# Substitutions in a minibinder against carboxypeptidase inhibitor

Target, carboxypeptidase inhibitor: MCSKNIVIVLCFIGLVKAYDDFKIIDSIQQEEPCTSRGGLCTIAADCPKDHLVEERGLCPSQRSRGVECCYGLSVKETRCEKRGGMCLPGKKPCGDVILFKEATDCPKDTKCCILVH

Starting minibinder: MREEIIRRIVEIARKHFGESKDLEYYLSEMSNEQLRNYLRSLANALSKKGARKEEETVIEFLRILQ

Computed backbone of the complex, before any changes:
């Protein structure tokens, strides 16, 4: 009996963590020095390393939060819509590189395809 | 301008990730915000394939579409 309750608690903890990540991402204000470069103000630690803009300070009002300019998307952003993907019926082909398995916002029986086939 | 950028994006995506008949239609229906997010995902995928020239082209499209 006790082990089943532990499993339920662990599942709930995982959902709360994802919600907190989205609150943080959504709280980041986009700033013109970065957006005029085509970038997105992002917590630097969550930006794919190859996509962090070399020039720092392009998000000047948020540097104390570790925010810098990123050409990519936060590795913690698991919402299909925010990654430029589409939720497609599960039967439609979507290549391995194109399929975003971590997506959390697609309806049941759909999957997130970013580069649709 | 937007339409031409989309056609070039479709060709880049086709070259590296395969044929997609519906991609041009889906990209053309996106808002600019959605299209920019798609381009960020595309740039990341191109970087992982080592396609630096195409990646730089996609980043330039991000600047144009801001």
């Amino acid at each position: 009996m006790c082990s089943k309750n532990i499993v339920i608690v662990l599942c709930f903890i995982g959902l709360v963590k994802a919600y907190d990540d989205f609150k943080i991402i959504d709280s980041i204000q986009q700033e013109e020095p970065c957006t005029s470069r085509g970038g997105l103000c992002t917590i630097a630690a969550d930006c794919p390393k190859d996509h962090l803009v070399e020039e720092r300070g392009l998000c000047p009002s948020q540097r104390s939060r570790g925010v810098e300019c990123c050409y990519g998307l936060s590795v913690k952003e698991t919402r299909c819509e925010k990654r430029g993907g589409m939720c497609l019926p599960g039967k439609k082909p979507c290549g391995d590189v194109i399929l975003f398995k971590e997506a959390t916002d697609c309806p049941k029986d759909t999957k997130c395809c970013i580069l649709v086939h | 301008m937007r339409e031409e950028i989309i056609r070039r994006i479709v060709e880049i995506a086709r070259k590296h990730f395969g044929e997609s008949k519906d991609l041009e239609y889906y990209l053309s229906e996106m808002s600019n915000e959605q299209l920019r997010n798609y381009l960020r995902s595309l740039a990341n995928a191109l970087s992982k394939k080592g396609a630096r020239k195409e990646e730089e082209t996609v980043i330039e499209f991000l600047r144009i579409l801001q």

Every structure and every effect on binding described here comes from computation, not experiment.

## Helices 3 and 4 of the binder

Q: Would trading the starting design for the R63K variant improve predicted binding?

A: No, it is a setback, so the starting design remains the parent sequence, the best so far on which each variant is built. R63, in binder helix 4, lies against target R37 and hydrogen-bonds to its backbone. The shorter lysine keeps the packing but loses the bond. Farther away, binder S20 and Y26 lose contacts with target V116, and binder Y38 with target I114, so the cost may not be purely local.

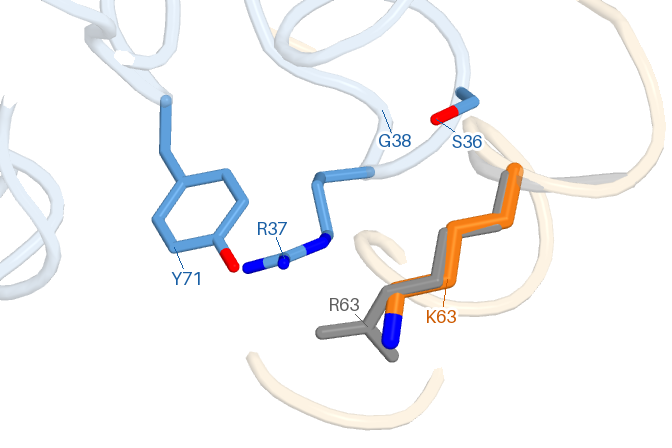
R63K beside target S36, R37, G38 and Y71, with the old side chain gray, the new one orange and target residues blue. In every panel, a dashed line is a polar contact in that particular model; the text goes by what most predictions agree on, which may be fewer bonds.

Q: Between the N44E variant and the parent sequence, which is predicted to bind more tightly?

A: Neither; they look equivalent, and the parent stays. In helix 3, N44 rests on target H51, whereas the negatively charged glutamate forms a salt bridge with target R83. Binder S20 also moves its hydrogen bond from the backbone of target V116 to that of H117, and binder Y26 leaves V116. The gains and losses may simply cancel.

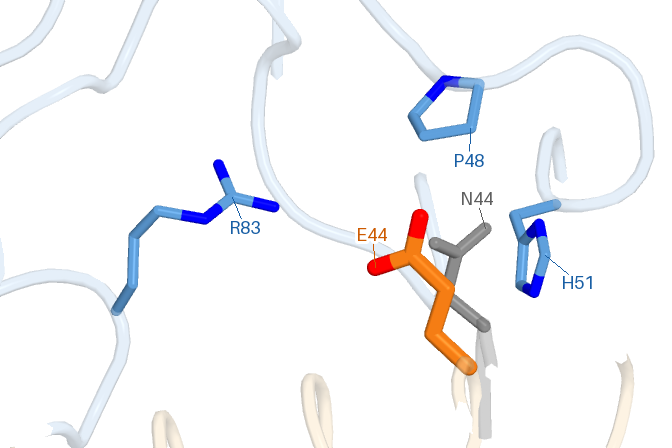
N44E with target P48, H51 and R83.

Q: Might the R40K variant be expected to bind more poorly?

A: Yes, far poorer binding is expected. From helix 3, R40 hydrogen-bonds to the backbone of target G38 and nestles among target L40, Y71, G72 and L73. The variant cannot be placed reliably, so its contacts are unknown. Since lysine keeps the positive charge, arginine's reach and flat guanidinium group are probably what suit this site.

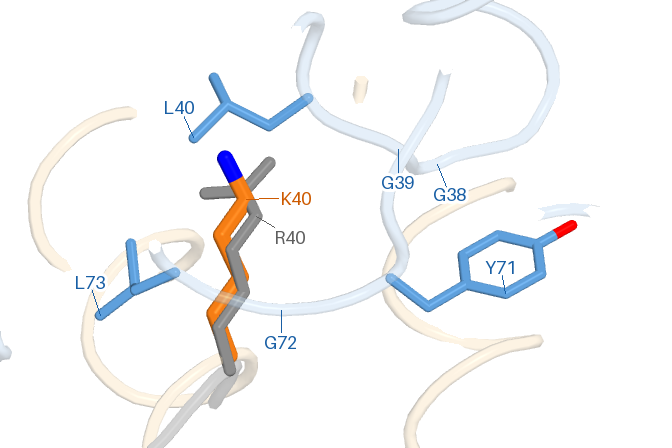
R40K among target G38, L40, Y71, G72 and L73.

Q: Which way does predicted binding move with F17S, E19Q, S41R and R63G?

A: Sharply downward. In the parent, F17 of helix 1 covers hydrophobic target V97, I98 and L115, and loop residue E19 grazes target H117. Binder S41 and R63 bond to the backbones of target R83 and R37, respectively. No dependable arrangement emerges for the variant. Losing the aromatic ring, crowding position 41 or loosening helix 4 with glycine could each contribute.

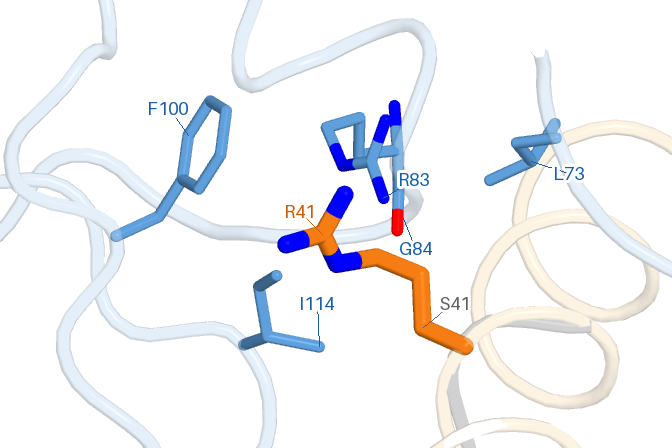
S41R near target R83, G84 and I114, with the variant laid onto the parent's pose.

Q: Would replacing the parent sequence with the R63L variant improve modelled binding?

A: No, it is a step back. Leucine's side chain cannot donate the hydrogen bond that R63 gives the backbone of target R37. The variant's position is uncertain, but together with R63K it suggests that giving up this bond has a cost when nothing else in the sequence changes.

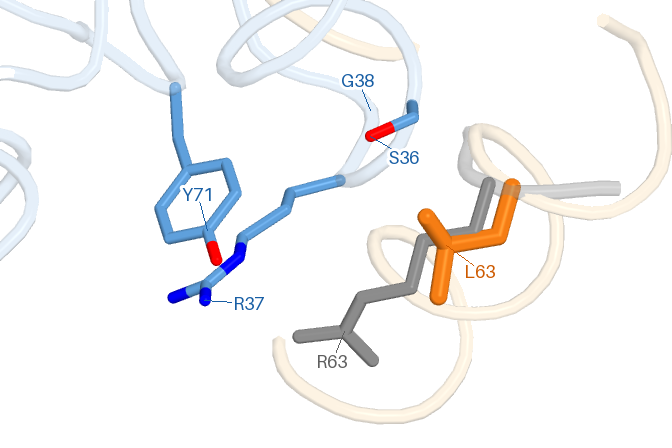
R63L beside target S36, R37, G38 and Y71.

## Helices 1 and 2 and the wider binding face

Q: Which should bind more tightly, the parent sequence or a variant with E19K, L23M, E55R and L62I?

A: The parent is predicted to. Binder E55 in helix 4 hydrogen-bonds to target H51, while arginine only skims target D50, H51 and Y71. Binder M23 in helix 2 gains packing on target L115, I62 retains it on target G38, and K19 brushes target D96. The whole binder shifts, pulling its F17 off target V97 and L115, so the losses extend beyond the substituted sites.

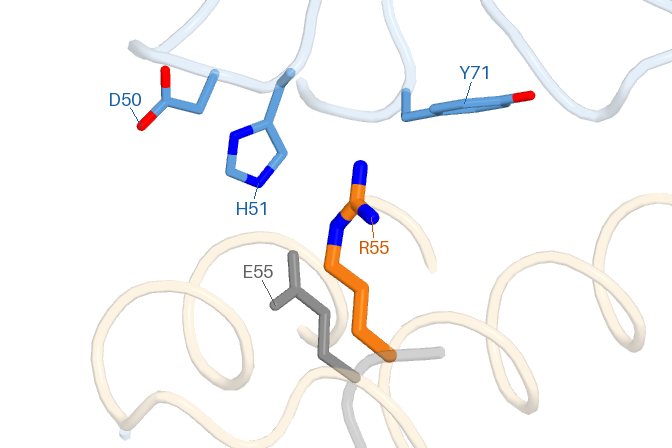
E55R with target D50, H51 and Y71.

Q: Might F17D, N37V, E55D and Q66L together be expected to weaken binding?

A: Yes, much weaker binding is expected. There is no trustworthy model of this complex, but the chemistry suggests causes. F17D puts a charge where a ring meets hydrophobic target residues. N37V in helix 3 and Q66L at the binder's end remove amides that bond to the backbones of target K82 and S36, and E55D shortens the reach toward target H51.

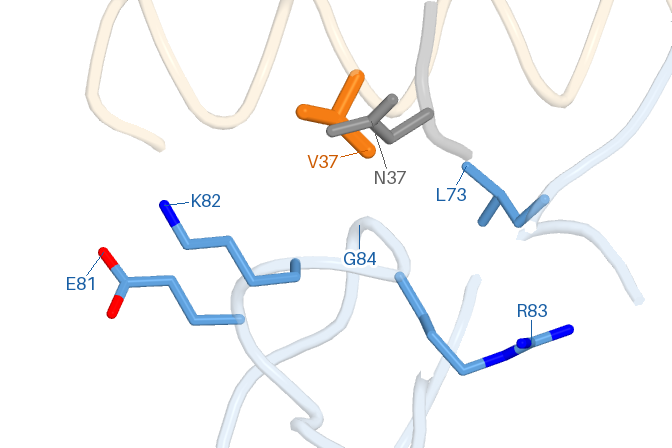
N37V near target E81, K82, R83 and G84.

Q: In which direction does computed binding move with F17Y and I59A?

A: Downward. Tyrosine adds a polar hydroxyl to the ring facing target V97, I98 and L115, while alanine removes most of the helix 4 side chain that leans on target Y71. Either could disturb nonpolar packing, though the variant's placement is too doubtful to tell.

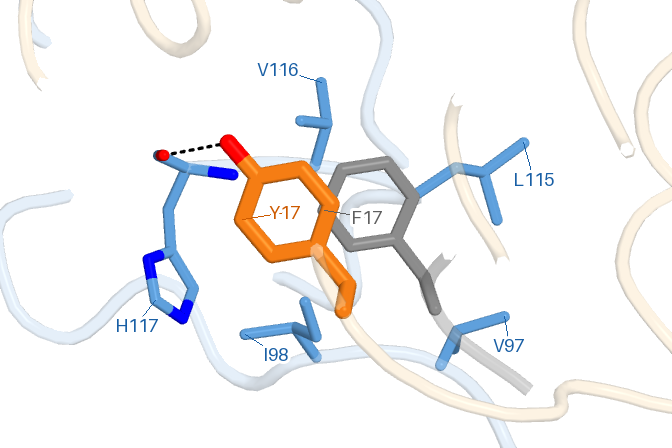
F17Y near target V97, I98, L115, V116 and H117.

Q: Would a variant with F17Y, Y26K, Q34M and L62A be a predicted improvement on the parent sequence?

A: No, it loses ground. Besides altering the ring at 17, it removes the helix 2 tyrosine lying on target M86 and V116 and trims the leucine over target G38. Binder Q34 has only glancing contact with target E81 and G84 to begin with. Reduced packing is plausible, but the new contacts cannot be established.

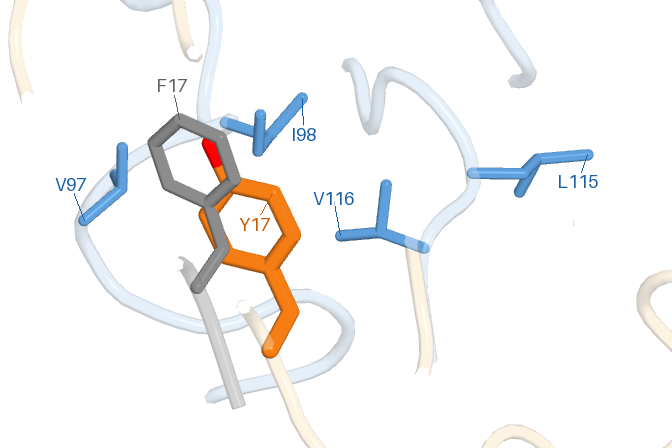
F17Y with target V97, I98, L115 and V116.

## Around target residues 81 to 85

Q: Compare the parent sequence with a variant carrying Y26F, N37R, S47R and Q66K: which has the tighter predicted binding?

A: The parent does. Its N37 and Q66 hydrogen-bond to the backbones of target K82 and S36, and long, positive replacements may fit less well, especially beside the positive K82. Y26F removes a hydroxyl near target M86, and S47R enlarges a residue just within reach of target D50 and H51. With the bound geometry unresolved, none can be singled out.

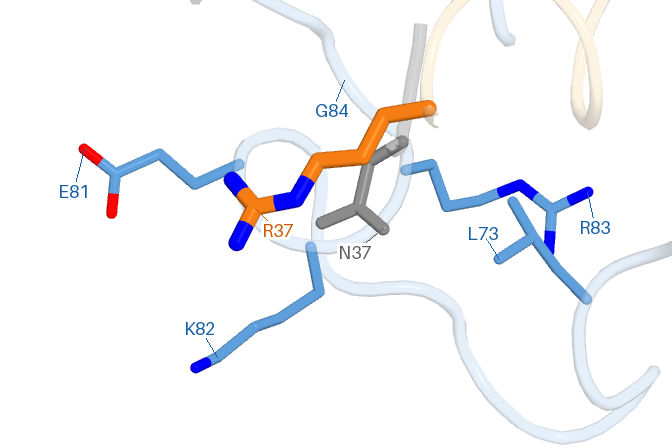
N37R near target E81, K82, R83 and G84.

Q: Might the variant with Q34S and S41N be expected to bind less well?

A: Yes, poorer binding is expected. Both sites lie in helix 3, where Q34 hardly reaches the target and S41 bonds to the backbone of target R83. The variant has no clear docking position. As with S41R, a larger residue may not fit at 41, although neither substitution is tested alone.

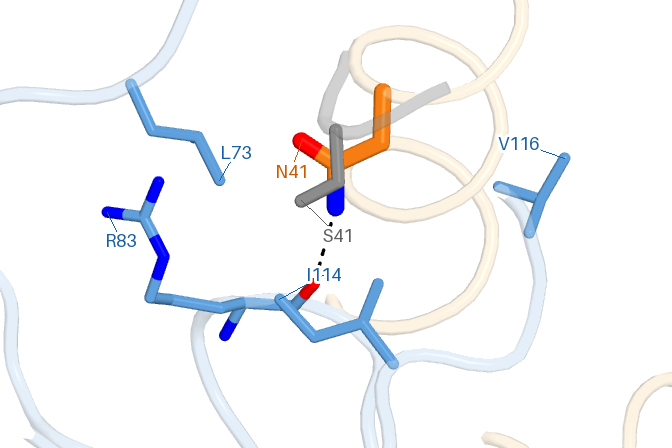
S41N among target L73, R83, I114 and V116.

Q: Which way does predicted binding move with Q34H and N44E?

A: Upward, and this variant becomes the parent sequence. Where glutamine makes only light contact, the histidine ring settles against target E81 and G84 and hydrogen-bonds to the backbone of G85. Glycines leave the backbone exposed, which can suit a flat, polar ring. Binder E44 keeps the contact with target H51, E33 gains a salt bridge with target K82, and F17 loses target V97. Since N44E alone is neutral, H34 is the likelier contributor, though the pair may cooperate.

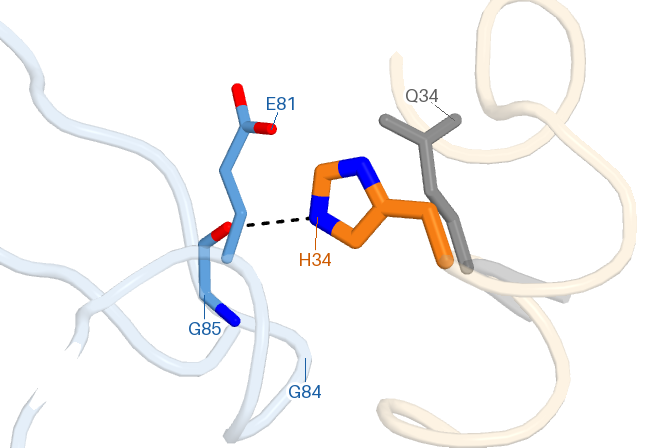
Q34H with target E81, G84 and G85.

## Around target G38 and the target's C-terminal end

Q: Would exchanging the new parent sequence for a variant with L62T and R63T improve computed binding?

A: No, it is a lateral change and is not kept. T63 gives up arginine's bond to target R37 and only brushes that stretch. However, T62 replaces leucine's packing on target G38 with a hydrogen bond to its backbone, and binder I59 also closes onto G38. These gains may offset the losses, which include binder E44 on target H51 and binder Q66 on target T35.

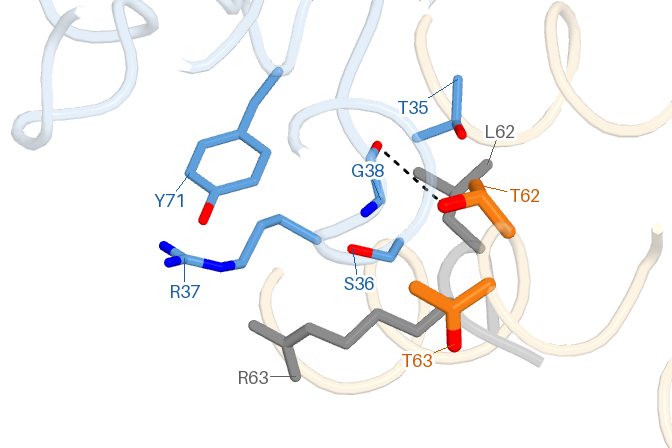
R63T and L62T beside target T35, S36, R37 and G38.

Q: Which is modelled to bind more tightly, a variant with G18Q, Y26T, H34K and R40Q or the parent sequence?

A: The parent, by a wide margin. K34 loses histidine's packing and its bond to target G85, and the salt bridge from binder E33 to target K82 disappears. T26 leaves target M86 and L88 for H117. Q40 bonds to the backbones of target G38 and G72 but loses L73, while binder position 18 stays unengaged. The new hydrogen bonds apparently cannot make up for what is lost.

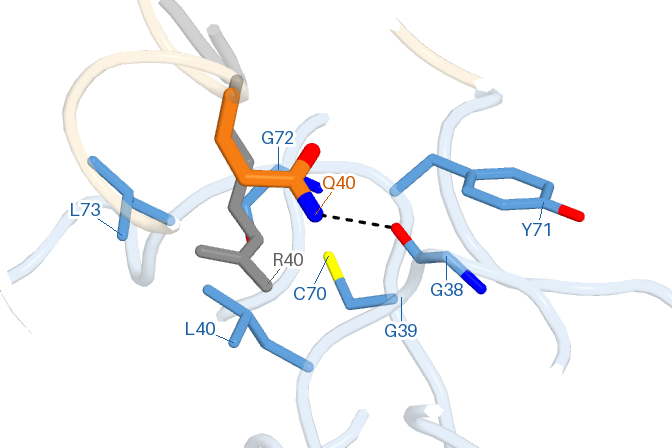
R40Q among target G38, L40, G72 and L73.

Q: Might the L42Y variant be expected to bind more weakly?

A: No, predicted binding is similar, and the parent stays. In helix 3, L42 scarcely meets target V116. The larger tyrosine reaches target L115, and the backbone of binder F17 gains a hydrogen bond to target H117. The contacts do not explain why these additions bring no benefit.

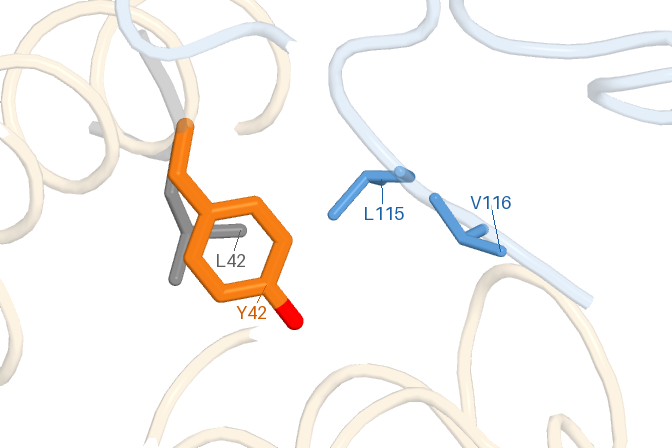
L42Y with target L115 and V116.

Q: Where does predicted binding go with Y26A and E33N?

A: Nowhere; it stays flat, and neither substitution is kept. Alanine gives up tyrosine's contacts with target M86 and L88 and sits against V116, while N33 loses the salt bridge with target K82. Neither original interaction seems essential here, perhaps because the new packing compensates and salt bridges exposed to water often contribute little.

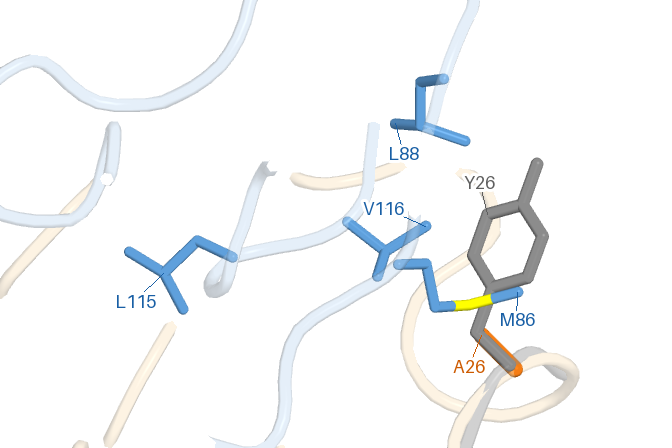
Y26A near target M86, L88, L115 and V116.

Q: Would adopting Y38F, A43R, S47V and R63K improve predicted binding over the parent sequence?

A: Yes, it is an improvement, and all four carry forward. In helix 3, R43 reaches target G38 and Y71, where alanine makes no lasting contact. F38 keeps tyrosine's packing on target G84 and L115, V47 loses a faint contact with target H51, and K63 leaves target R37 and merely grazes S36. Arginine's reach to an aromatic ring is a plausible source of the gain, but it is not isolated. R63K, unfavorable alone earlier, may just be tolerated here.

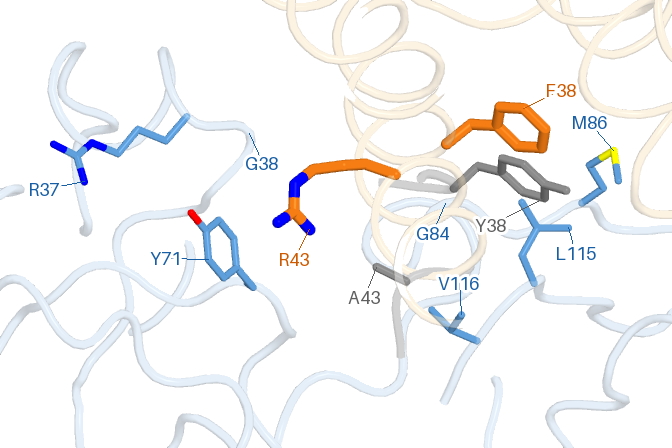
Y38F and A43R with target G38, Y71, G84 and L115.

## Binder helix 1 and its adjoining loop

Q: Compare the A13V variant with this parent sequence: which is predicted to bind more tightly?

A: The A13V variant, which becomes the parent. Neither alanine nor valine at this helix 1 position touches the target consistently, so the contacts offer no explanation. The larger side chain might improve packing within the binder, but that is conjecture.

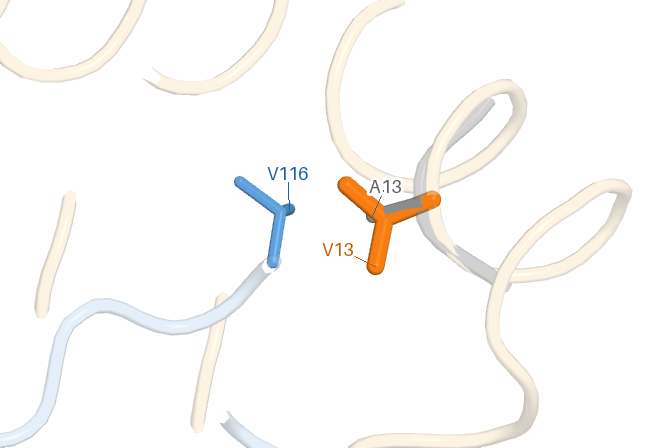
A13V and target V116, with the earlier binder laid onto the new pose.

Q: Might the E19H variant be expected to bind more poorly?

A: Yes, far poorer binding is expected, and E19 stays. Neither residue at this loop position holds a target contact, yet the binder shifts. Its R40 loses target L73, S41 loses its bond to target R83, and E44 leaves target G72. New contacts from binder L23, N37 and R43 to target M86, E81 and G38, respectively, apparently do not compensate. The effect seems indirect, perhaps through the loop's charge or shape.

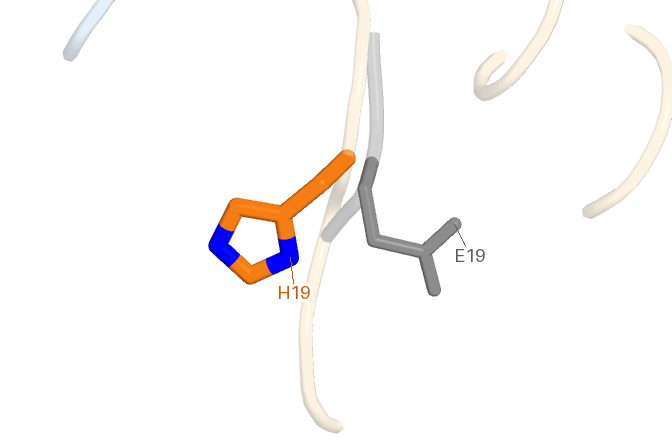
E19H, with the earlier binder laid onto the new pose and no target residue close enough to draw.

## The whole interface

The best design carries A13V, Q34H, Y38F, A43R, N44E, S47V and R63K. It is predicted to bind far better than the start, with a confidently modelled interface.

Its sequence: MREEIIRRIVEIVRKHFGESKDLEYYLSEMSNEHLRNFLRSLREALVKKGARKEEETVIEFLKILQ

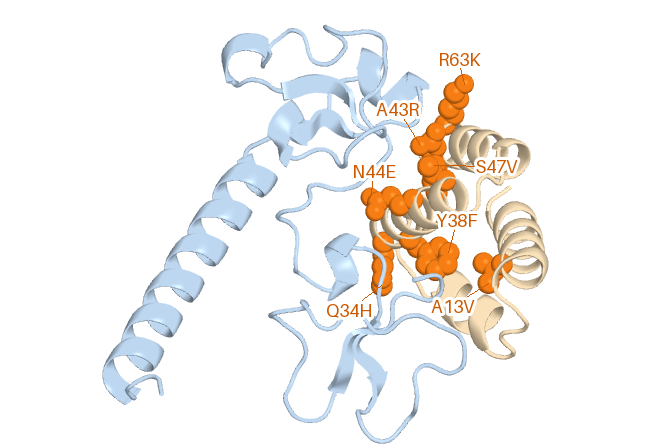
The final complex, with the target pale blue, the binder pale orange and side chains that differ from the start as orange spheres.

The predictions favor a binder whose helix 3 combines close packing with hydrogen bonds to the target's backbone. Histidine at 34, asparagine at 37 and a small serine at 41 bond to target G85, K82 and R83, respectively. An aromatic ring at 38 covers target G84 and L115, arginine at 40 lies on target L40 and L73, and arginine at 43 reaches target H51 and Y71. Glutamate at 44 pairs with target R83, though it brings no gain alone.

Around this center, the models favor nonpolar packing from binder 59 onto target Y71, glutamine at 66 against target T35 and S36, and valine at 13 and glutamate at 19 despite their lack of steady contact. Binder positions 26, 33, 42, 62 and 63 tolerate some change, depending on the accompanying substitutions. The predictions argue most clearly against lysine at 40 and histidine at 19. Less certainly, because the evidence comes from combined substitutions, they also disfavor polar replacements for binder F17, bulk at 41 and removal of the amides at 37 and 66.